Student: Which surface of the target does this nanobody cover?

Tutor: The target is a DUF736 domain-containing protein from Alphaproteobacteria. The nanobody covers its N-terminal tail, a patch of strands and the neighbouring loops. Every structure and outcome here is a computed prediction, with nothing measured in a lab.

Student: Here are the sequences.

Target: MSSKLASLTKNDKDIFVGTLATMAVRTRISIVPNAKAHGDQPDYRIFANGDYEIGAAWKKMSETTGNEYLSVKMAAPELGAMAIYANVIALDQIGEDNVTHLMLWSAREPQASASQMAA

Starting binder: QLQLVESGGGLVQPGGSLRLSCEASGFTVSEYIMGWYRQAPGKQRELVAFITDTGDTGYADSVKGRFTISRDNAKNTVYLQMNSLRPEDTAIYYCAALIPRFGDLLPYWGKGTPVTVSS

Predicted complex (target, then binder):
Amino acid sequence: MSSKLASLTKNDKDIFVGTLATMAVRTRISIVPNAKAHGDQPDYRIFANGDYEIGAAWKKMSETTGNEYLSVKMAAPELGAMAIYANVIALDQIGEDNVTHLMLWSAREPQASASQMAA
Amino acid sequence: QLQLVESGGGLVQPGGSLRLSCEASGFTVSEYIMGWYRQAPGKQRELVAFITDTGDTGYADSVKGRFTISRDNAKNTVYLQMNSLRPEDTAIYYCAALIPRFGDLLPYWGKGTPVTVSS
Repeated sequence: MSSKLASLTKNDKDIFVGTLATMAVRTRISIVPNAKAHGDQPDYRIFANGDYEIGAAWKKMSETTGNEYLSVKMAAPELGAMAIYANVIALDQIGEDNVTHLMLWSAREPQASASQMAA
Repeated sequence: QLQLVESGGGLVQPGGSLRLSCEASGFTVSEYIMGWYRQAPGKQRELVAFITDTGDTGYADSVKGRFTISRDNAKNTVYLQMNSLRPEDTAIYYCAALIPRFGDLLPYWGKGTPVTVSS
């Protein structure tokens, strides 16, 4: 079970736009490509209200499907003391000007010992 | 065991209406993102409407203004009201629970209910 934090539309400039909604915050956000992304730098930067950076995102590939998703971290005083982690996951196409992606809250789960040992 | 059972399909004339129902068992529909998909002969299954755990909805452009997704939590049921039906809406309609997994949103499918829109 995951909670939807945002419904997003990806436009033709590879920018995701929508409204971030938590119990405490409702604000417009944009997820914008980071032109200097390489190595451990984020692939996207996340802005509230056009120019206030609140987070970053990294492209990941699902091991199950091979589909691309974004791993998101957001931190700002308005979001509380703890960082918010989320995934941006594509919906099958529902229209050009409609919702194309959902941002779903992700709890920080304890590492499974078997998975940790394999890594 | 998780189960989704669609009903309400049938043969209808153009301009007519149908209401599809999707009754869930083994889980609570309001805790998941629920979707209606359709598959026309020779085509890929496509998402036509969704409702999130927070109650937000989205629609494919081809059905906007004609279809309405809704949820009755007391009956653990999701509906698709289809108005002003067109021959292009002819398909098998599937209810799905969209389950987050490893950065994917994986559908758990119902059995499907056929809809034919024909003179």

The start is our incumbent, the design to beat. What does Thr52Trp do to it?

Tutor: Binder Thr52, in CDR2, rests against target Lys4. With tryptophan, the design is predicted to bind worse and has no reliable placement on the target. The large ring may not fit beside the lysine.

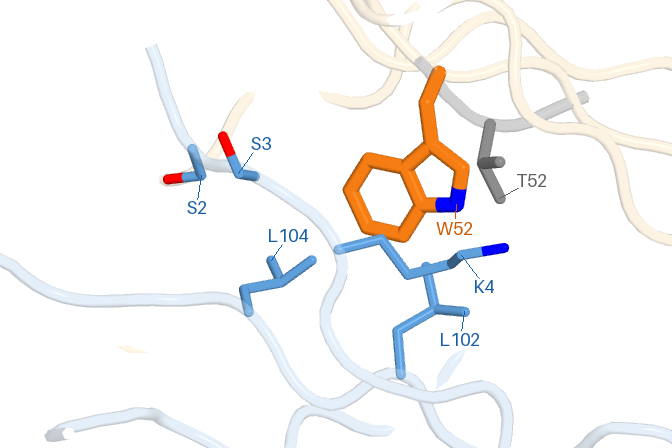
Thr52Trp near target Lys4, Leu102 and Leu104, with the old side chain gray, the new one orange and target residues blue. In every panel, a dashed line is a polar contact in that particular model; the text counts only contacts that most of the models share.

Student: What about Asp53Asn + Gly103Phe?

Tutor: Binder Asp53, in CDR2, hydrogen-bonds to the backbone of target Lys4, while Gly103, in CDR3, grazes target Tyr69 and Ile89. Predicted binding is worse. The complex is too uncertain to read, and neither edit can be blamed alone.

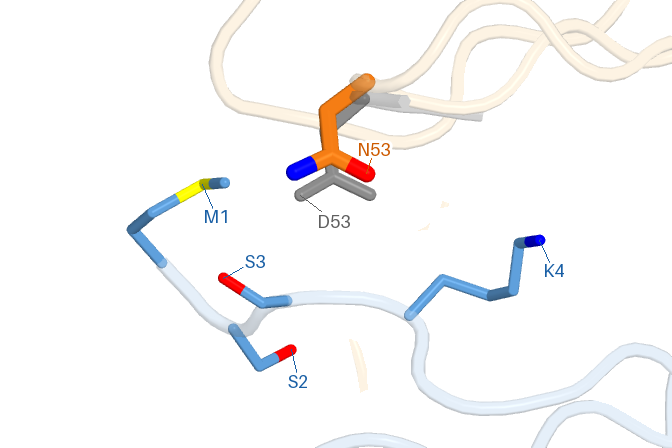
Asp53Asn overlaid on the incumbent's pose, beside target Met1 through Lys4.

Student: And Phe50Tyr + Asp53Glu?

Tutor: Binder Phe50, in CDR2, lies against target Leu91, Ile94 and Val99, and Asp53 holds the target's Lys4 backbone. This design is predicted to bind about as well, so the incumbent stays. Tyrosine keeps target Leu91 and Ile94, and glutamate hydrogen-bonds to target Ser2 instead. Similar chemistry may preserve enough of the interface.

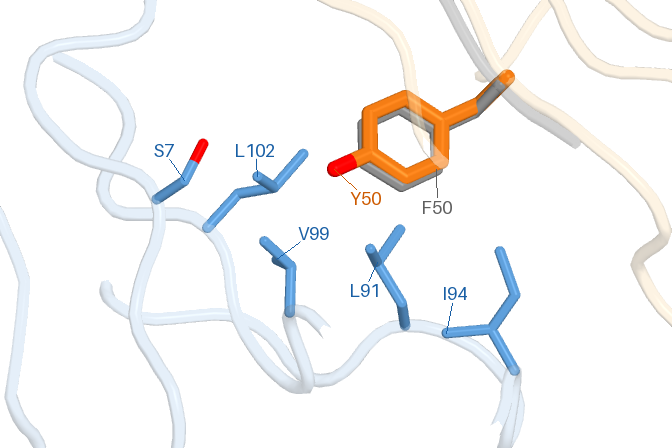
Phe50Tyr among target Leu91, Ile94 and Val99.

Student: How does Gly103Trp fare?

Tutor: The glycine only brushes target Tyr69 and Ile89. Replacing it gives a design predicted to bind worse, with no dependable pose. Perhaps space is short, or the loop needs glycine's backbone freedom.

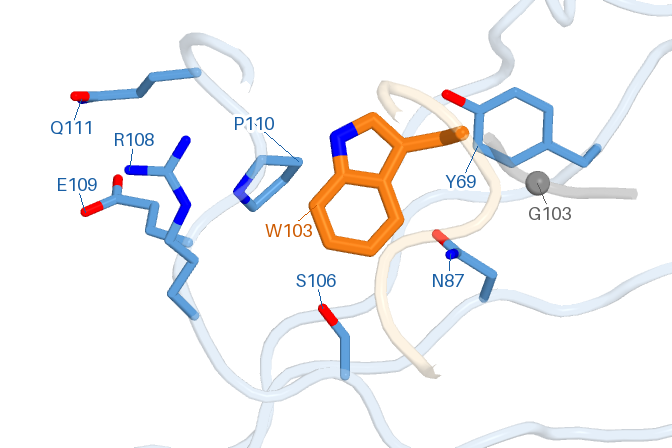
Gly103Trp with target Tyr69, Asn87 and Arg108.

Student: What happens with Glu31Asp + Thr52Val?

Tutor: Binder Glu31, in CDR1, touches target Met1, and Thr52 meets target Lys4. The pair is predicted to bind worse, and its docking is uncertain. Valine removes a hydroxyl beside a charged group, which could matter, but the edits are not separated.

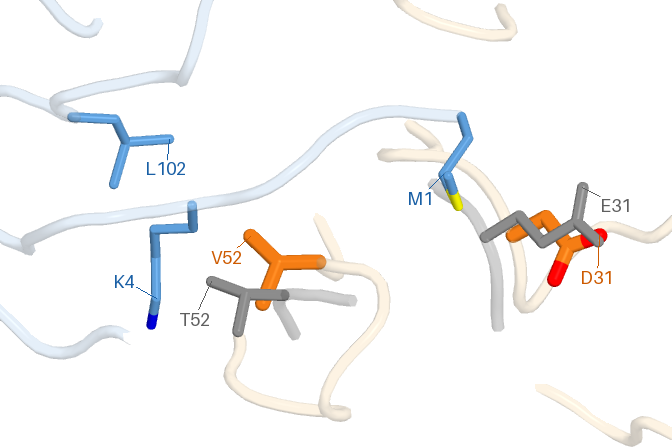
Glu31Asp + Thr52Val with target Met1, Lys4 and Leu102.

Student: And Pro100Phe + Gly103Ile?

Tutor: In CDR3, Pro100 sits against target Leu104, and Gly103 skims target Tyr69 and Ile89. The prediction is worse binding, without a trustworthy structure. Proline and glycine both shape backbones, so replacing them may alter the loop.

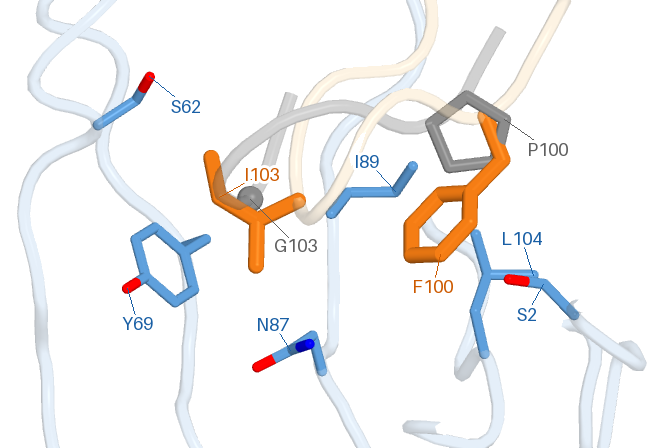
Pro100Phe + Gly103Ile with target Tyr69, Ile89 and Leu104.

Student: What does Phe102Thr do?

Tutor: Binder Phe102, in CDR3, makes only glancing contact with target Ser62 and Tyr69. The threonine design is predicted to bind worse and cannot be placed reliably. Those faint contacts do not explain why.

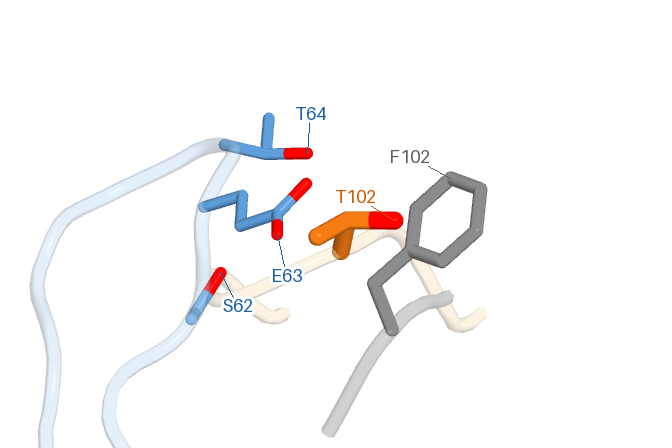
Phe102Thr overlaid on the incumbent's pose, near target Ser62, Glu63 and Thr64.

Student: How about Gly103Tyr + Leu105Trp?

Tutor: Binder Gly103 lies at the edge of target Tyr69 and Ile89, while Leu105, also in CDR3, nestles against target Ile89 and Leu104. Binding is predicted to be worse. No clear arrangement emerges, though the added rings might crowd the strands.

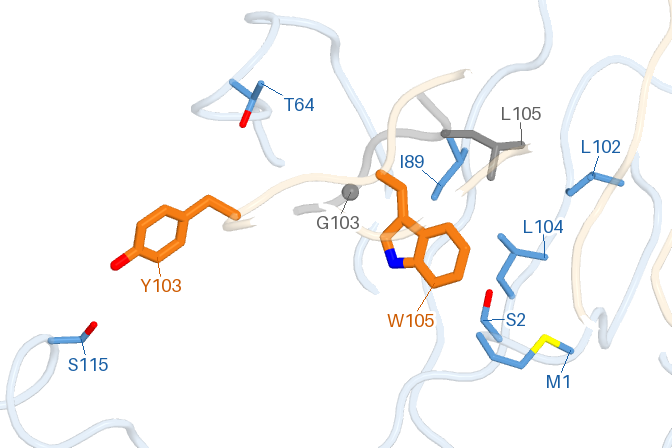
Gly103Tyr + Leu105Trp overlaid on the incumbent's pose, with target Ile89, Leu102 and Leu104.

Student: And Leu105Ile alone?

Tutor: That changes the same leucine on target Ile89 and Leu104. This design is predicted to bind worse, with its pose unresolved. Isoleucine is just as large and also hydrophobic, but it branches nearer the backbone, so shape probably matters here.

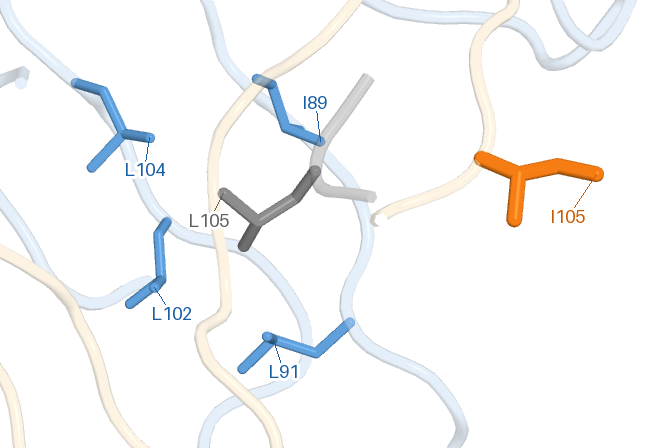
Leu105Ile overlaid on the incumbent's pose, with target Ile89, Leu91 and Leu104.

Student: What about Asp56Lys?

Tutor: Binder Asp56, in CDR2, lies against target Lys4 and forms a salt bridge with it. The lysine design is predicted to bind worse. Its geometry is uncertain, but reversing the charge plausibly turns attraction into repulsion.

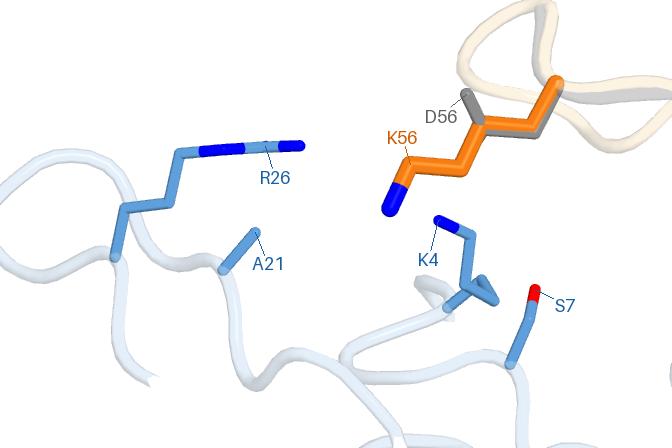
Asp56Lys overlaid on the incumbent's pose, near target Lys4, Ser7 and Arg26.

Student: What comes of Thr52Asn?

Tutor: The threonine, again, leans on target Lys4. With asparagine, predicted binding is worse and no convincing complex forms. Being small and polar is apparently not enough at this position.

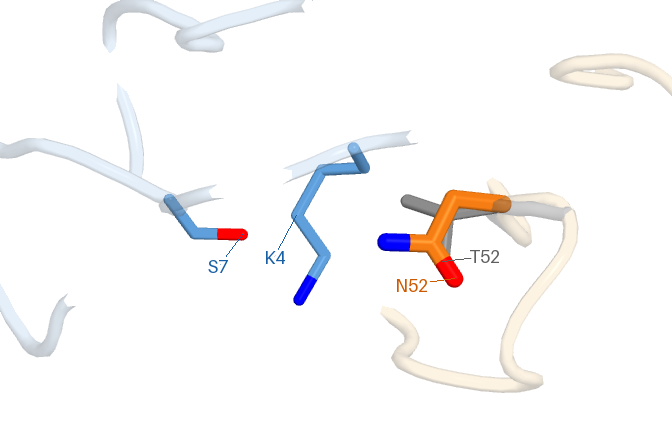
Thr52Asn overlaid on the incumbent's pose, beside target Lys4 and Ser7.

Student: And Leu98Trp + Leu106Phe?

Tutor: Both are in CDR3, where Leu98 just reaches target Leu91 and Leu106 brushes target Thr64 and Thr65. The design is predicted to bind worse, and its new contacts cannot be trusted. Light contact may not mean there is room for larger residues.

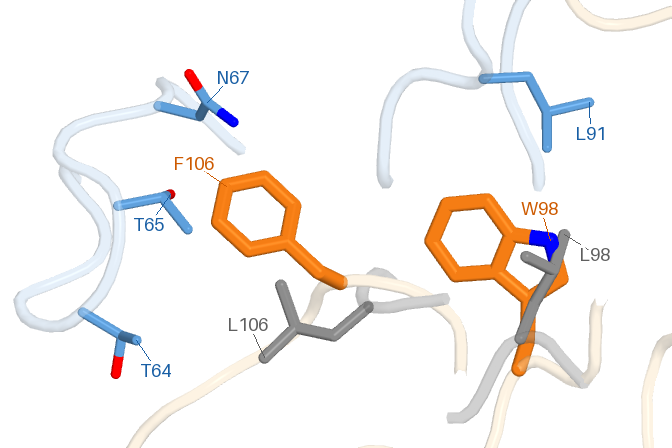
Leu98Trp + Leu106Phe overlaid on the incumbent's pose, with target Thr64, Thr65 and Leu91.

Student: How does Gly103Ala + Asp104Gly do?

Tutor: Binder Gly103 grazes target Tyr69 and Ile89. Its neighbour Asp104 hydrogen-bonds to target Ser62 and Thr65 and rests on the latter. Worse binding is predicted, with no settled pose. Glycine cannot make those side-chain bonds, but the alanine may also contribute.

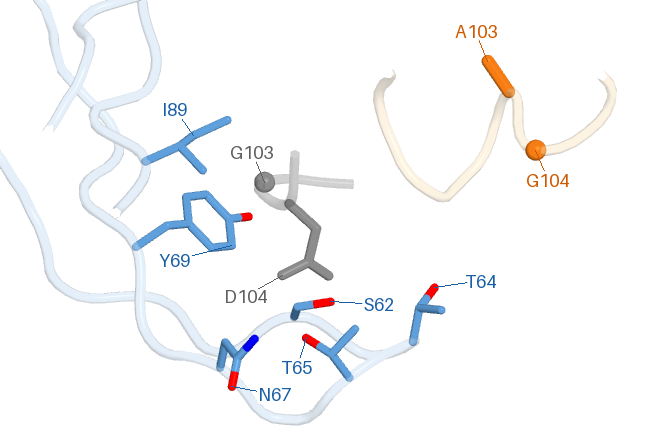
Gly103Ala + Asp104Gly overlaid on the incumbent's pose, with target Ser62, Thr65 and Tyr69.

Student: What about Glu31Asp + Phe102Gly?

Tutor: Binder Glu31 rests on target Met1, and Phe102 skims target Ser62 and Tyr69. This design is predicted to bind better and becomes the incumbent, carrying both edits forward. Asp31 only brushes target Met1 and Ser2, while the backbone of Gly102 hydrogen-bonds to target Asn87. Since threonine there fares worse, glycine's flexibility may matter more than losing the ring, though neither edit is isolated.

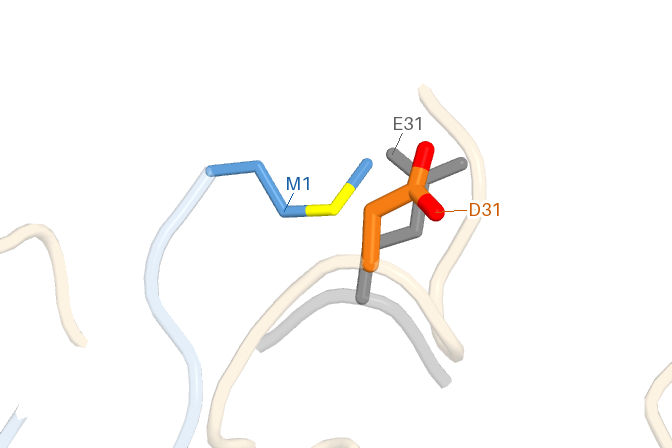
Glu31Asp beside target Met1.

Student: What does Thr52Asp do on that incumbent?

Tutor: Binder Thr52 still sits against target Lys4. With aspartate, the design is predicted to bind far better and takes over as incumbent. Asp52 keeps the contact and adds a salt bridge to the lysine. Elsewhere, framework Asp61 regains a backbone hydrogen bond with target Ile94 that the start also has. Charge is the likely reason, since neutral asparagine has nearly the same shape yet fares worse, albeit on the starting design.

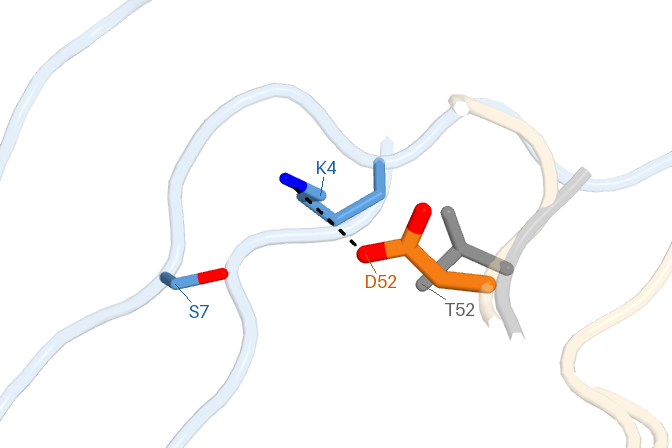
Thr52Asp beside target Lys4 and Ser7.

Student: And Asp31Ile + Tyr59Met?

Tutor: In this incumbent, Asp31 lies against target Met1 and shares a backbone hydrogen bond with target Ser2. Tyr59, in CDR2, bonds through its backbone to target Asn98. The pair is predicted to bind better, making this the incumbent. Ile31 and Met59 keep those same contacts, so the contacts do not explain the gain. Isoleucine may suit the target's oily Met1 better than an acid does, but either edit could be responsible.

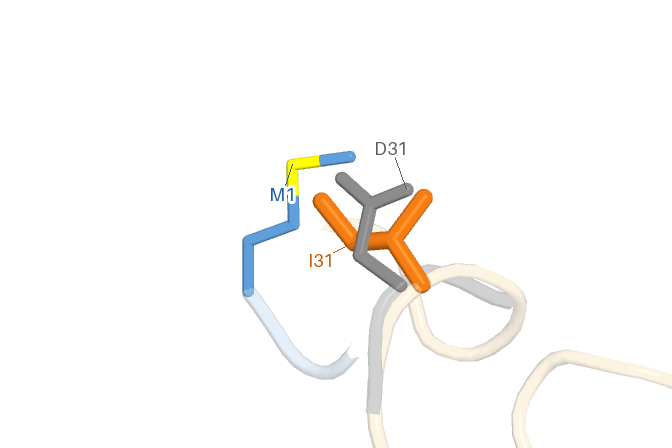
Asp31Ile beside target Met1.

Student: What happens with Asp53Asn alone?

Tutor: Binder Asp53 now lies along target Ser2 and Ser3 and hydrogen-bonds to the Lys4 backbone. The design is predicted to bind far worse. Asparagine keeps that bond and the Ser3 contact but loses Ser2. Binder Tyr32 also leaves target Met1, although binder Lys64 gains a hydrogen bond to target Asn98. With size nearly unchanged, the negative charge probably helps hold the target's tail.

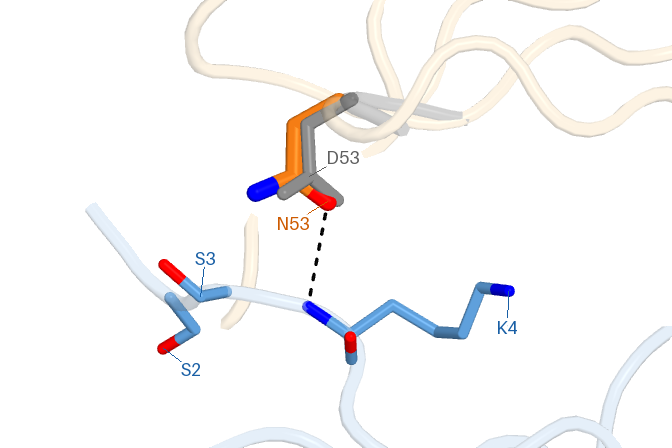
Asp53Asn with target Ser2, Ser3 and Lys4.

Student: How about Ile33Val + Asp53Glu?

Tutor: Binder Ile33, in CDR1, contacts target Ser2, Leu102 and Leu104, and Asp53 holds target Ser2 through Lys4. Predicted binding is far worse. Valine scarcely reaches target Leu102, and glutamate only grazes the tail. Binder Ile31 loses its bond to target Ser2, and Tyr32 its contact with target Met1. Exact reach may matter, but Asp53Glu is tolerated alongside Phe50Tyr on the start, so the valine or the changed surroundings could account for the drop.

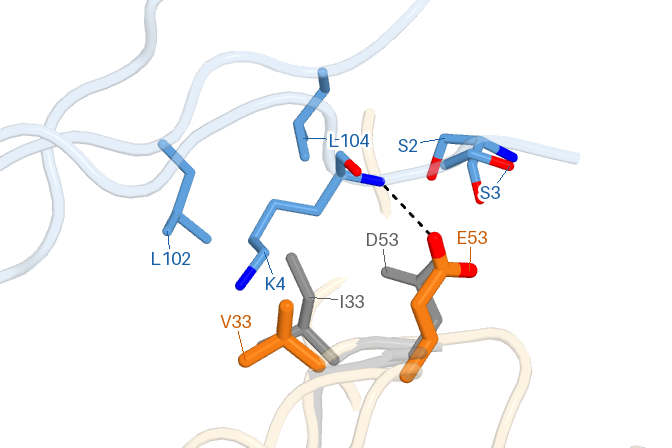
Ile33Val + Asp53Glu with target Ser2, Lys4, Leu102 and Leu104.

Student: And Phe50Asn?

Tutor: The binder's ring covers target Leu91, Ile94 and Val99. Without it, the design is predicted to bind far worse. Asparagine makes only faint contact with target Asp92, Gln93 and Ile94, and the pose shifts. Binder Ile33 loses target Ser2 and Leu104, and framework Leu47 loses target Ile94. A small polar group likely cannot support this hydrophobic patch as phenylalanine or tyrosine can.

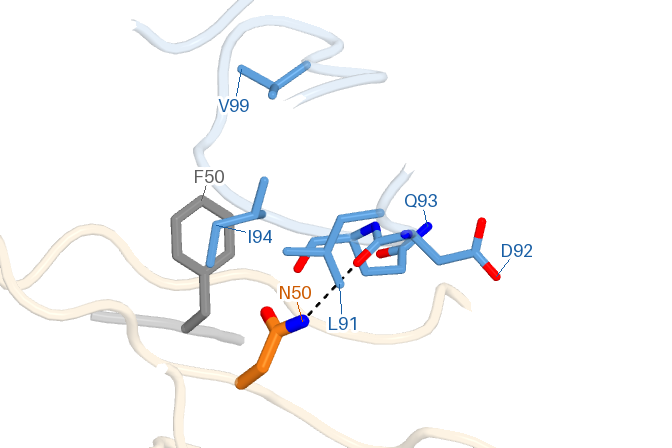
Phe50Asn with target Leu91, Asp92, Ile94 and Val99.

Student: Which design ranks highest overall?

Tutor: The incumbent, which differs from the start by Glu31Ile + Thr52Asp + Tyr59Met + Phe102Gly. It is predicted to bind far better than the start, and its interface is modelled with confidence.

Its sequence: QLQLVESGGGLVQPGGSLRLSCEASGFTVSIYIMGWYRQAPGKQRELVAFIDDTGDTGMADSVKGRFTISRDNAKNTVYLQMNSLRPEDTAIYYCAALIPRGGDLLPYWGKGTPVTVSS

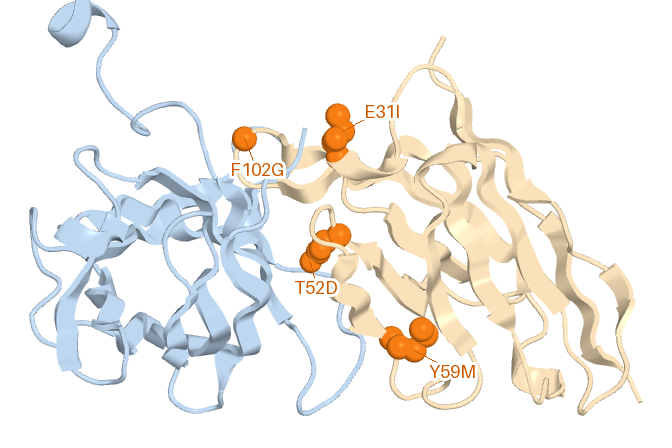
The whole final complex, with the target pale blue, the binder pale orange and side chains that differ from the start as orange spheres.

Student: So what does this target want from a binder?

Tutor: The predictions favor an acidic CDR2 around the target's tail, with binder Asp52 and Asp56 pairing with the charge of target Lys4, and Asp53 bonding to its backbone. They also favor well-fitted hydrophobic side chains: an aromatic at binder position 50 over target Leu91, Ile94 and Val99, Ile33 on target Leu102 and Leu104, and Leu105 on target Ile89 and Leu104. Binder Asp104 supplies hydrogen bonds to target Ser62 and Thr65. The support for binder Ile33 and Asp104, like that for Ile31, Met59 and Gly102, comes only from paired edits.

On the binder, the predictions argue against a bulky or neutral residue at 52, removing the charge at 53, reversing it at 56, putting a small polar residue at 50, and adding bulk to CDR3, especially at Gly103.